Student: The target is an HTH marR-type domain-containing protein from a Bacillota bacterium: MNPNLKKEFVNLMFRLKKIRIAQLPGVNLHMGELFVMRKIAAHPFNSDANSEANVDMTDIQNSLCVTKPAVSQMFNALEKKGYISREIDPRDRRRFITNLTPAGEQITVAMKEHADKAITQTIARFGEENMTQLINLFNQFIDIIEDAQNEFLSAEAEGVDGIDKVEGAESHD

The starting design is a 78-residue minibinder: SEEAKRAKAKLLEAQAYAAQAIEGVWTGDEKQKEENIKKIKKIVEEEKDERLSFLLRVELLKAETYEIIGYLMTFVLN

Predicted starting complex, target first:
Amino acid sequence: MNPNLKKEFVNLMFRLKKIRIAQLPGVNLHMGELFVMRKIAAHPFNSDANSEANVDMTDIQNSLCVTKPAVSQMFNALEKKGYISREIDPRDRRRFITNLTPAGEQITVAMKEHADKAITQTIARFGEENMTQLINLFNQFIDIIEDAQNEFLSAEAEGVDGIDKVEGAESHD
Amino acid sequence: SEEAKRAKAKLLEAQAYAAQAIEGVWTGDEKQKEENIKKIKKIVEEEKDERLSFLLRVELLKAETYEIIGYLMTFVLN
């Protein structure tokens, strides 16, 4: 095996850790707060829609894999900063309707456009064929890592049966 | 076997620390992020089984690079 491959891979991972995605000046929001604002922008309240509420805190909790108190703190911080408003749902006094304020809308749109432009320009310069190949190769690499992890964990469950290999292991996304 | 159960428990522990660090990324809690990353690093440093050490380093890498993933989730995929 080429010994330089291990060194080169480690160096590549260090470079990846240092990448900073371009940010808009003056935006001082935590990542979770931005995610919440994007969700509210994507699901505006509409009294004619089949949806009962525009943003479900449980859905955010599950999407981000964070605690319910953490999600509640994100909403409280956004309201205190003036980026969202919450009002009691007139149809159900135990629920809130959450909307972006004009300031929240402006920042969310600007950040979305900034991020989209940066990603699109990167893919265009790299090339769509190259990006597709990178995605395919990276998926193959991740599949091998996942198989190794599953084999490691499964070896304990199968040691009684005398089977040393995980047969029929499937790739996982 | 008892060795296998201990190895699985260590991997699950590292995954729990990674989850806590990731929560810190979403909430902007730098202390929570860094303290849990340090806990994963300690487990990695103490582990002598090279196969388990590799899997633990994958968990560490996931926690250390999650800010990029969170950015993409927020602005590209959302």

How does it sit?

Tutor: It binds in the model through its first and third helices. Binder W26 nestles among target M31, G32, F35, L64 and V66. Along helix 3, binder L52 and L55 meet target F152, binder E64 forms a salt bridge with target K17, and binder Y71 and F75 lie against target A115 and nearby residues. All structures and outcomes here are computed, and none is confirmed by experiment. Each variant mutates the template, meaning the best binder so far.

Student: Can you tell me how binding shifts, if at all, with W26M and E59N?

Tutor: It is predicted to shift downward. Methionine keeps the backbone hydrogen bond to target G32 and most of the packing, but loses target F35. Binder position 59 only grazes target Q149 either way, so the missing ring is the likelier cause.

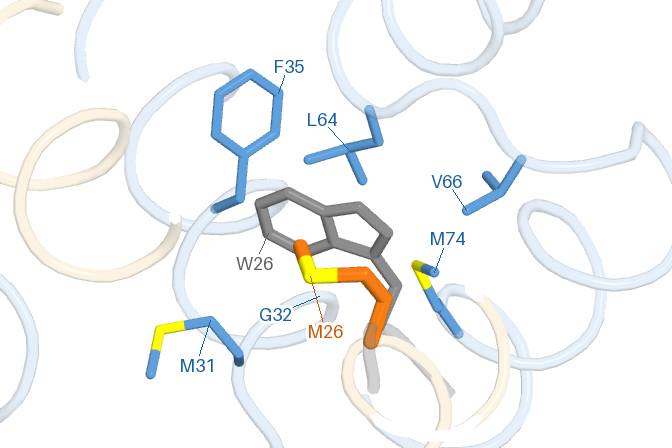
W26M near target M31, G32, F35, L64 and V66, with the old side chain gray, the new one orange and target residues blue. Dashes in these pictures mark polar contacts in a single prediction; the text follows the consensus of the predictions, so the two can differ.

Student: Briefly, S1N and binding?

Tutor: No real effect is predicted. Neither serine nor asparagine at the binder's tip makes steady contact with the target, and the template stays.

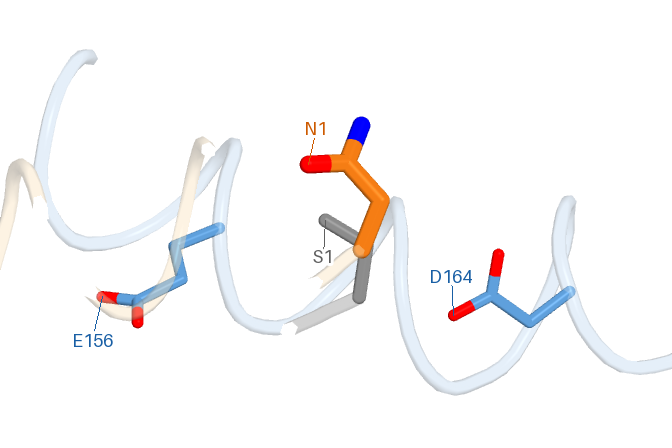
S1N with target E156 and D164.

Student: True or false: E23Q, V25G and F75M together would favor binding.

Tutor: False; they are predicted to disfavor it. Binder Q23 keeps the hydrogen bonds to target T67, but G25 gives up a faint touch on target M31. Where binder F75 met target L34, R38, M111, K112 and A115, methionine reaches only A115. Binder W26 also loses target F35. The thinner packing at 75 is a plausible cause, though it isn't isolated.

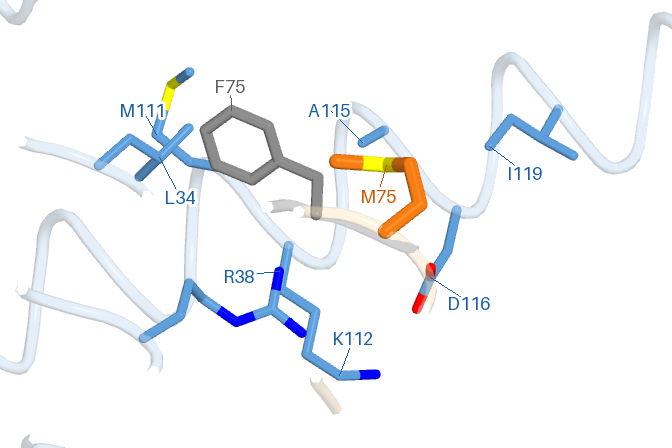
F75M with target L34, R38, M111, K112 and A115.

Student: How does binding shift with T27P?

Tutor: Sharply downward in the prediction. Threonine rested against target A70, and with proline the binder can't be placed reliably. Proline lacks a backbone NH and may distort helix 1 right beside binder W26.

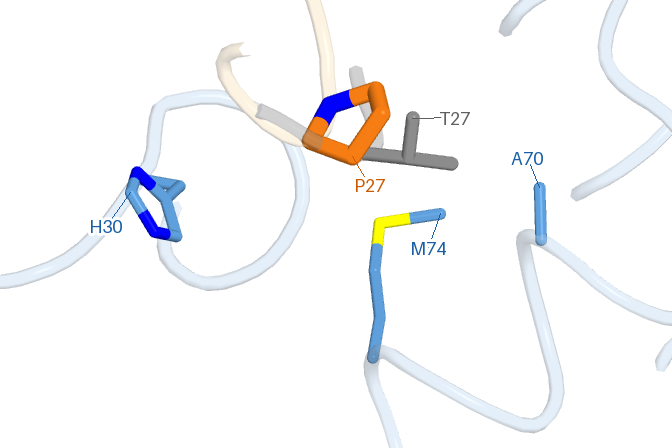
T27P with target H30, A70 and M74.

Student: And F75Y, in brief?

Tutor: It improves predicted binding and becomes the template. The ring still meets target L34 and M111, trading its other packing for target L24 and H114. Residue 75 now hydrogen bonds to target R38 and the backbone of target L24, while binder Y71 gains a hydrogen bond to target H114. An aromatic ring with a polar tip seems to suit this partly polar patch.

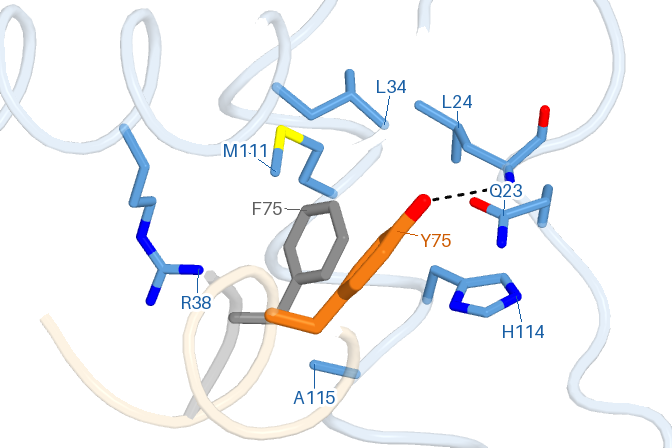
F75Y with target L24, L34, R38, M111 and H114.

Student: True or false: A4S, R57L and E64S would help binding.

Tutor: False; the prediction is weaker binding. Binder S4 gains a hydrogen bond to target E156 and L57 reaches target F9, but S64 gives up the salt bridge to target K17 and meets M13 instead. The pose shifts, with binder E34 taking over K17 and binder L52 and I68 losing target F152 and L16. Removing the charge at 64 may have unsettled the fit.

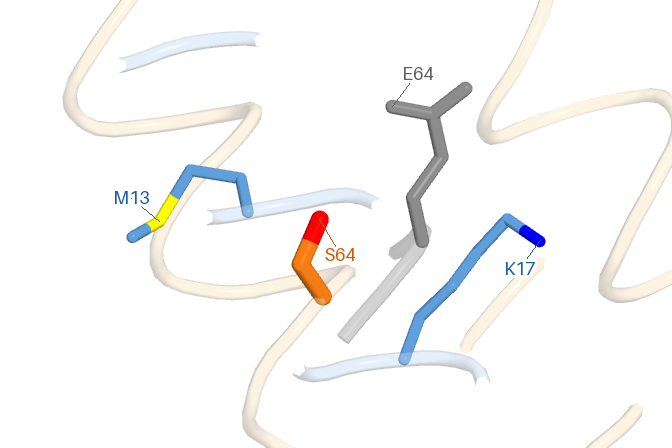
E64S with target M13 and K17.

Student: Does binding shift with A4S and K41E?

Tutor: It isn't predicted to shift. Binder S4 again hydrogen bonds to target E156, and K41E removes a positive charge near target K17 without forming a steady contact. Both look helpful, but such gains may count for little at the edge of an interface. Neither is kept.

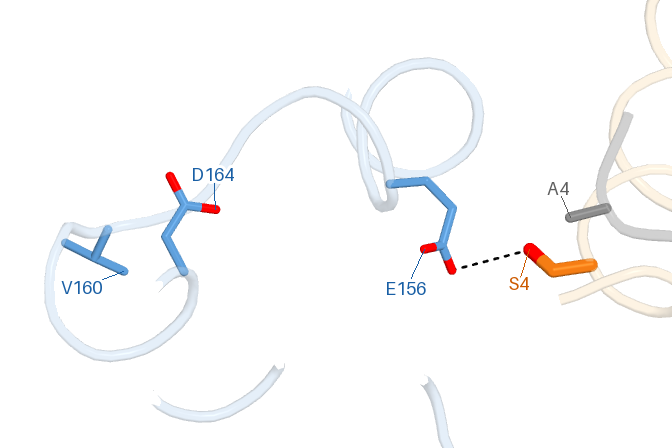
A4S with target E156, V160 and D164.

Student: Briefly, R51Q, E64S and Y71F?

Tutor: They impair predicted binding. Binder Q51 still lies against target F152, but S64 loses the salt bridge to target K17. Binder F71, lacking the hydroxyl, loses target H114 and I119 and keeps only I21, while binder Y75 leaves target L24. With two regions weakened, the blame can't be assigned.

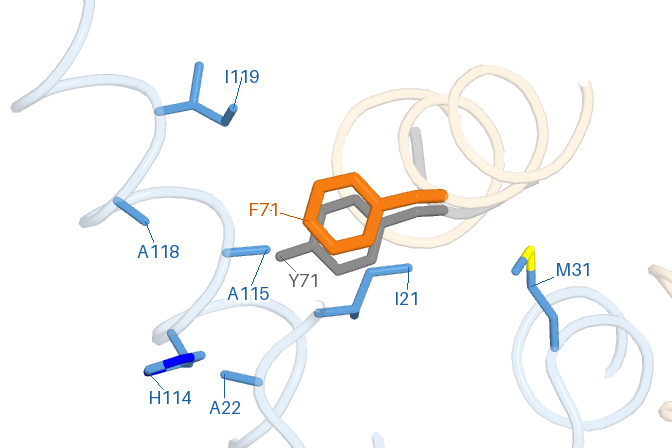
Y71F with target I21, H114, A115 and I119.

Student: True or false: R51Q with V58A would favor binding.

Tutor: False; predicted binding is about the same, so the template stands. Glutamine covers target F152 as arginine did, and alanine no longer reaches target I145. That contact seems dispensable here, and R51Q now looks an unlikely cause of the previous decline.

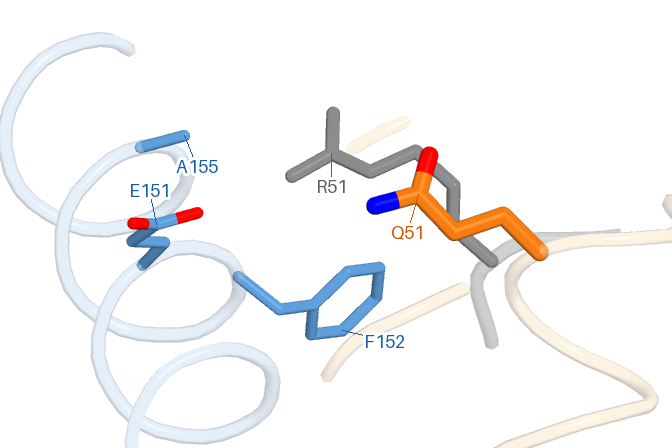
R51Q with target E151, F152 and A155.

Student: Which way does binding move with W26K and F54V?

Tutor: Far downward, in the prediction, and no dependable pose emerges. Binder W26 filled the largely nonpolar pocket of target M31, F35, L64 and V66, whereas F54 only brushed target I145. Putting a charge in that pocket is probably costly, though shrinking F54 could also matter.

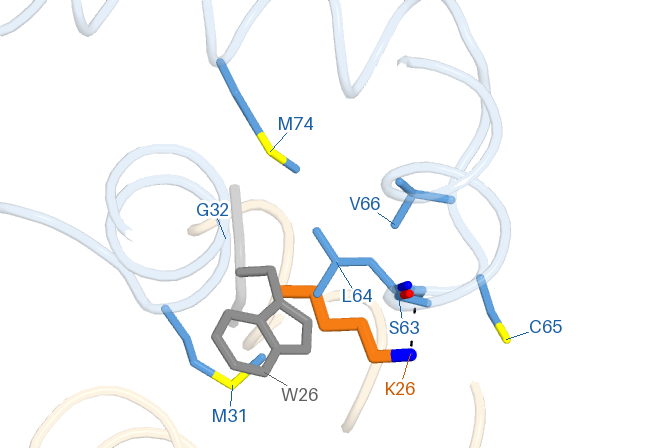
W26K with target M31, G32, L64 and V66.

Student: Y66L?

Tutor: It severely impairs predicted binding, leaving the binder's placement uncertain. The tyrosine hardly touched target L64, so contacts don't explain this. Perhaps the ring supports the binder's own fold.

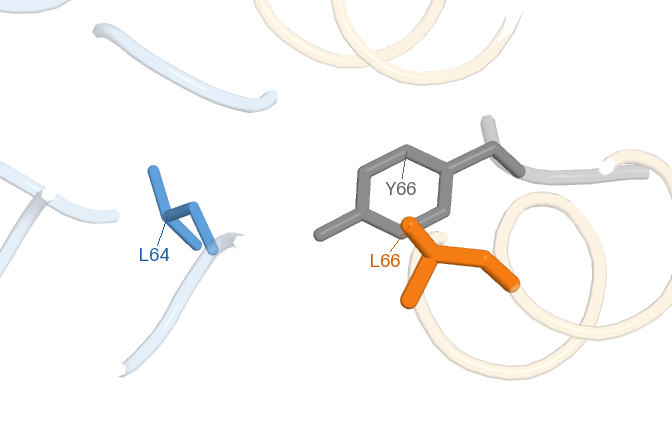
Y66L with target L64.

Student: True or false: R57L, Y71F and M73I would strengthen binding.

Tutor: True, as predicted, and all three enter the template. Binder L57 lightly touches target K6 and V10, and I73 keeps methionine's contact with target F35. Binder F71 retains target I21 and trades H114 and I119 for M31 and A115, a nonpolar setting that suits phenylalanine. Binder R51 gains a salt bridge to target E151, and binder L61 reaches target F9. No single mutation earns the credit. R57L and Y71F each appeared earlier in weaker variants, both containing E64S, which adds to the suspicion on that mutation.

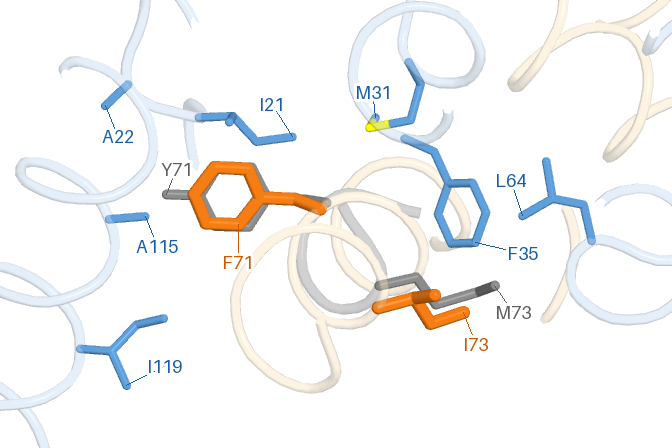
Y71F and M73I with target I21, M31, F35 and A115.

Student: How does binding respond to W26T, R51W and F71H?

Tutor: It is predicted to fall. Binder T26 keeps the backbone bond to target G32 and picks up M74, but loses F35. Binder W51 exchanges the salt bridge to target E151 for packing against A148, and the more polar H71 loses target A115. Any of these could contribute.

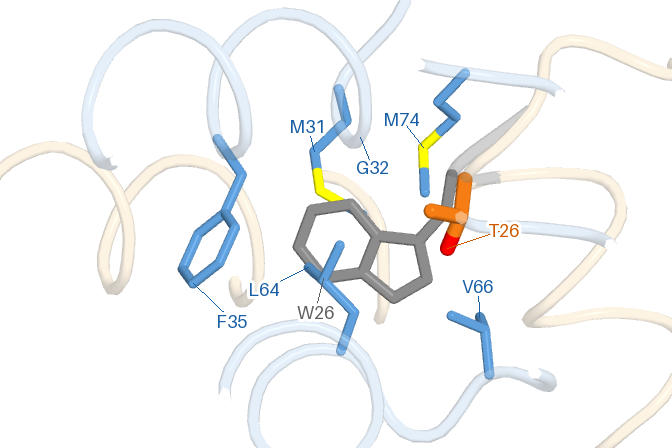
W26T with target M31, G32, F35, L64, V66 and M74.

Student: Briefly, E64Y alone?

Tutor: It impairs predicted binding. Tyrosine lies against target K17 and adds F14, but cannot form the salt bridge. This isolates position 64 and suggests that the charge pair is worth more than extra packing.

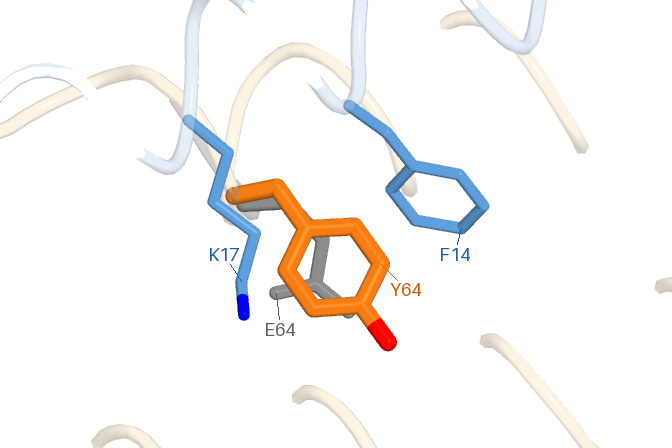
E64Y with target F14 and K17.

Student: True or false: A7K with E23M would favor binding.

Tutor: True in the prediction, and the pair is carried forward. Binder K7 meets target F152 as alanine did, and M23 meets target V66 as glutamate did. Binder W26 and T27 gain backbone hydrogen bonds to target H30, although binder Y75 loses target R38 and W26 no longer packs against target G32. Methionine may be a better neighbor for valine than a charged group is, but the two mutations aren't separated.

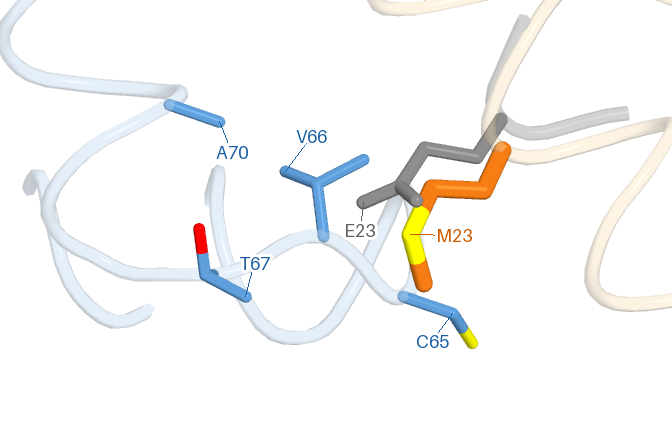
E23M with target C65, V66, T67 and A70.

Student: What shift comes with M23V and T65M?

Tutor: A downward one is predicted. The shorter V23 only skims target C65 and V66, while binder M65 meets target L16 and K17 just as threonine did. Lost reach at 23 is the more visible explanation, though added bulk at 65 could contribute.

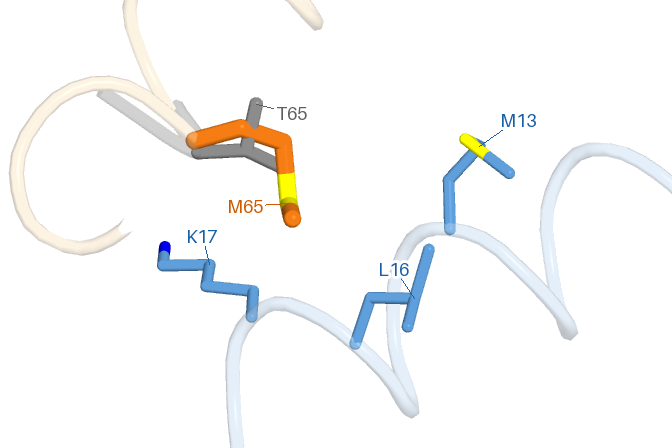
T65M with target M13, L16 and K17.

Student: Briefly, V25E, G28A and E59G?

Tutor: They greatly impair predicted binding. Binder E25 still meets target M31, but sets a charge against a nonpolar side chain. Binder A28 now presses on target H30, and binder T27 loses its hydrogen bond there. Binder G59 drops a hydrogen bond to target Q149 and may loosen helix 3. Farther off, binder I68 loses target I21 and binder Y75 its bond to target K112. Several costs may be adding up.

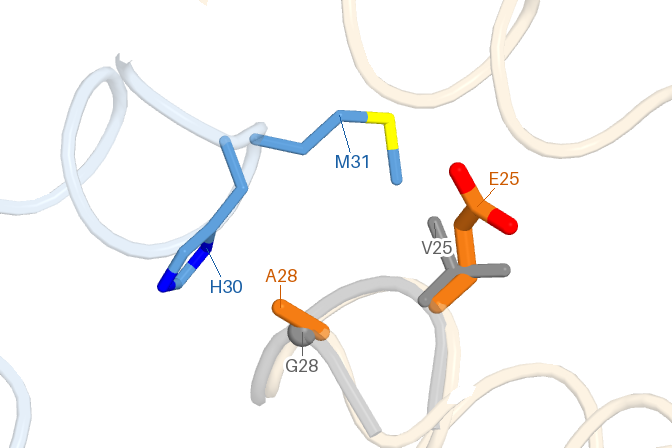
V25E and G28A with target H30 and M31.

Student: True or false: K5V, F54V and L57F would favor binding.

Tutor: False; they are predicted to disfavor it strongly. Binder position 5 makes no steady contact either way. In this template, binder F54 packs against target F9, F141 and I145, and valine loses all three. Binder F57 reaches target F9 and V10, apparently without compensating, and binder K8 loses target L153. Both variants containing F54V fare very poorly, though neither isolates it.

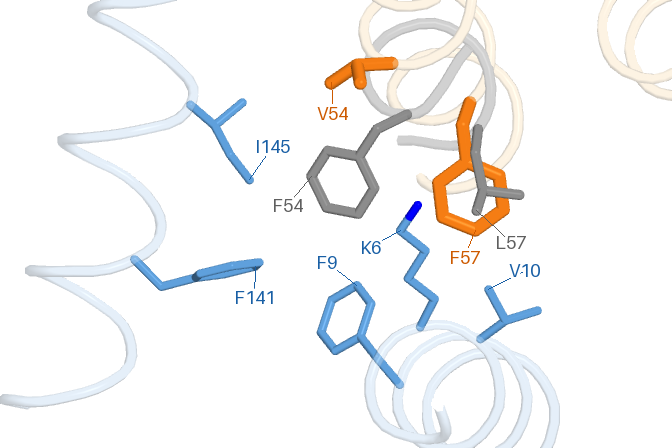
F54V and L57F with target K6, F9, V10, F141 and I145.

Student: Which design comes out best overall?

Tutor: The one with A7K, E23M, R57L, Y71F, M73I and F75Y. Its predicted binding is far better than the start's, and its interface is modelled with confidence: SEEAKRKKAKLLEAQAYAAQAIMGVWTGDEKQKEENIKKIKKIVEEEKDERLSFLLLVELLKAETYEIIGFLITYVLN

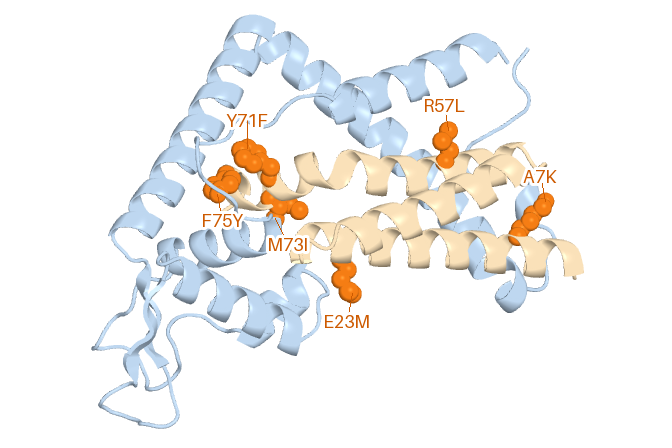
The whole final complex, with the target pale blue, the binder pale orange and side chains that differ from the start as orange spheres.

Student: So what does this target want from a binder?

Tutor: The predictions favor broad nonpolar packing with a few well-placed polar groups. The clearest preferences, from single mutations, are tyrosine over phenylalanine at binder 75, near target L34 and M111, and glutamate at binder 64, paired with target K17.

Combined mutations suggest tryptophan at binder 26 for target M31, F35 and L64, a long nonpolar side chain at 23 for target V66, and phenylalanine at 54 for target F9, F141 and I145. Phenylalanine at binder 71 fits against target I21, M31 and A115. Binder L11, L52 and L55 cover the target helix bearing Q149, F152 and L153, though they go untested.

The predictions argue against proline at binder 27, leucine in place of binder Y66, and removing the charge at 64. More tentatively, they disfavor shrinking the rings at 26, 54 and 75, or placing charges at 25 and 26.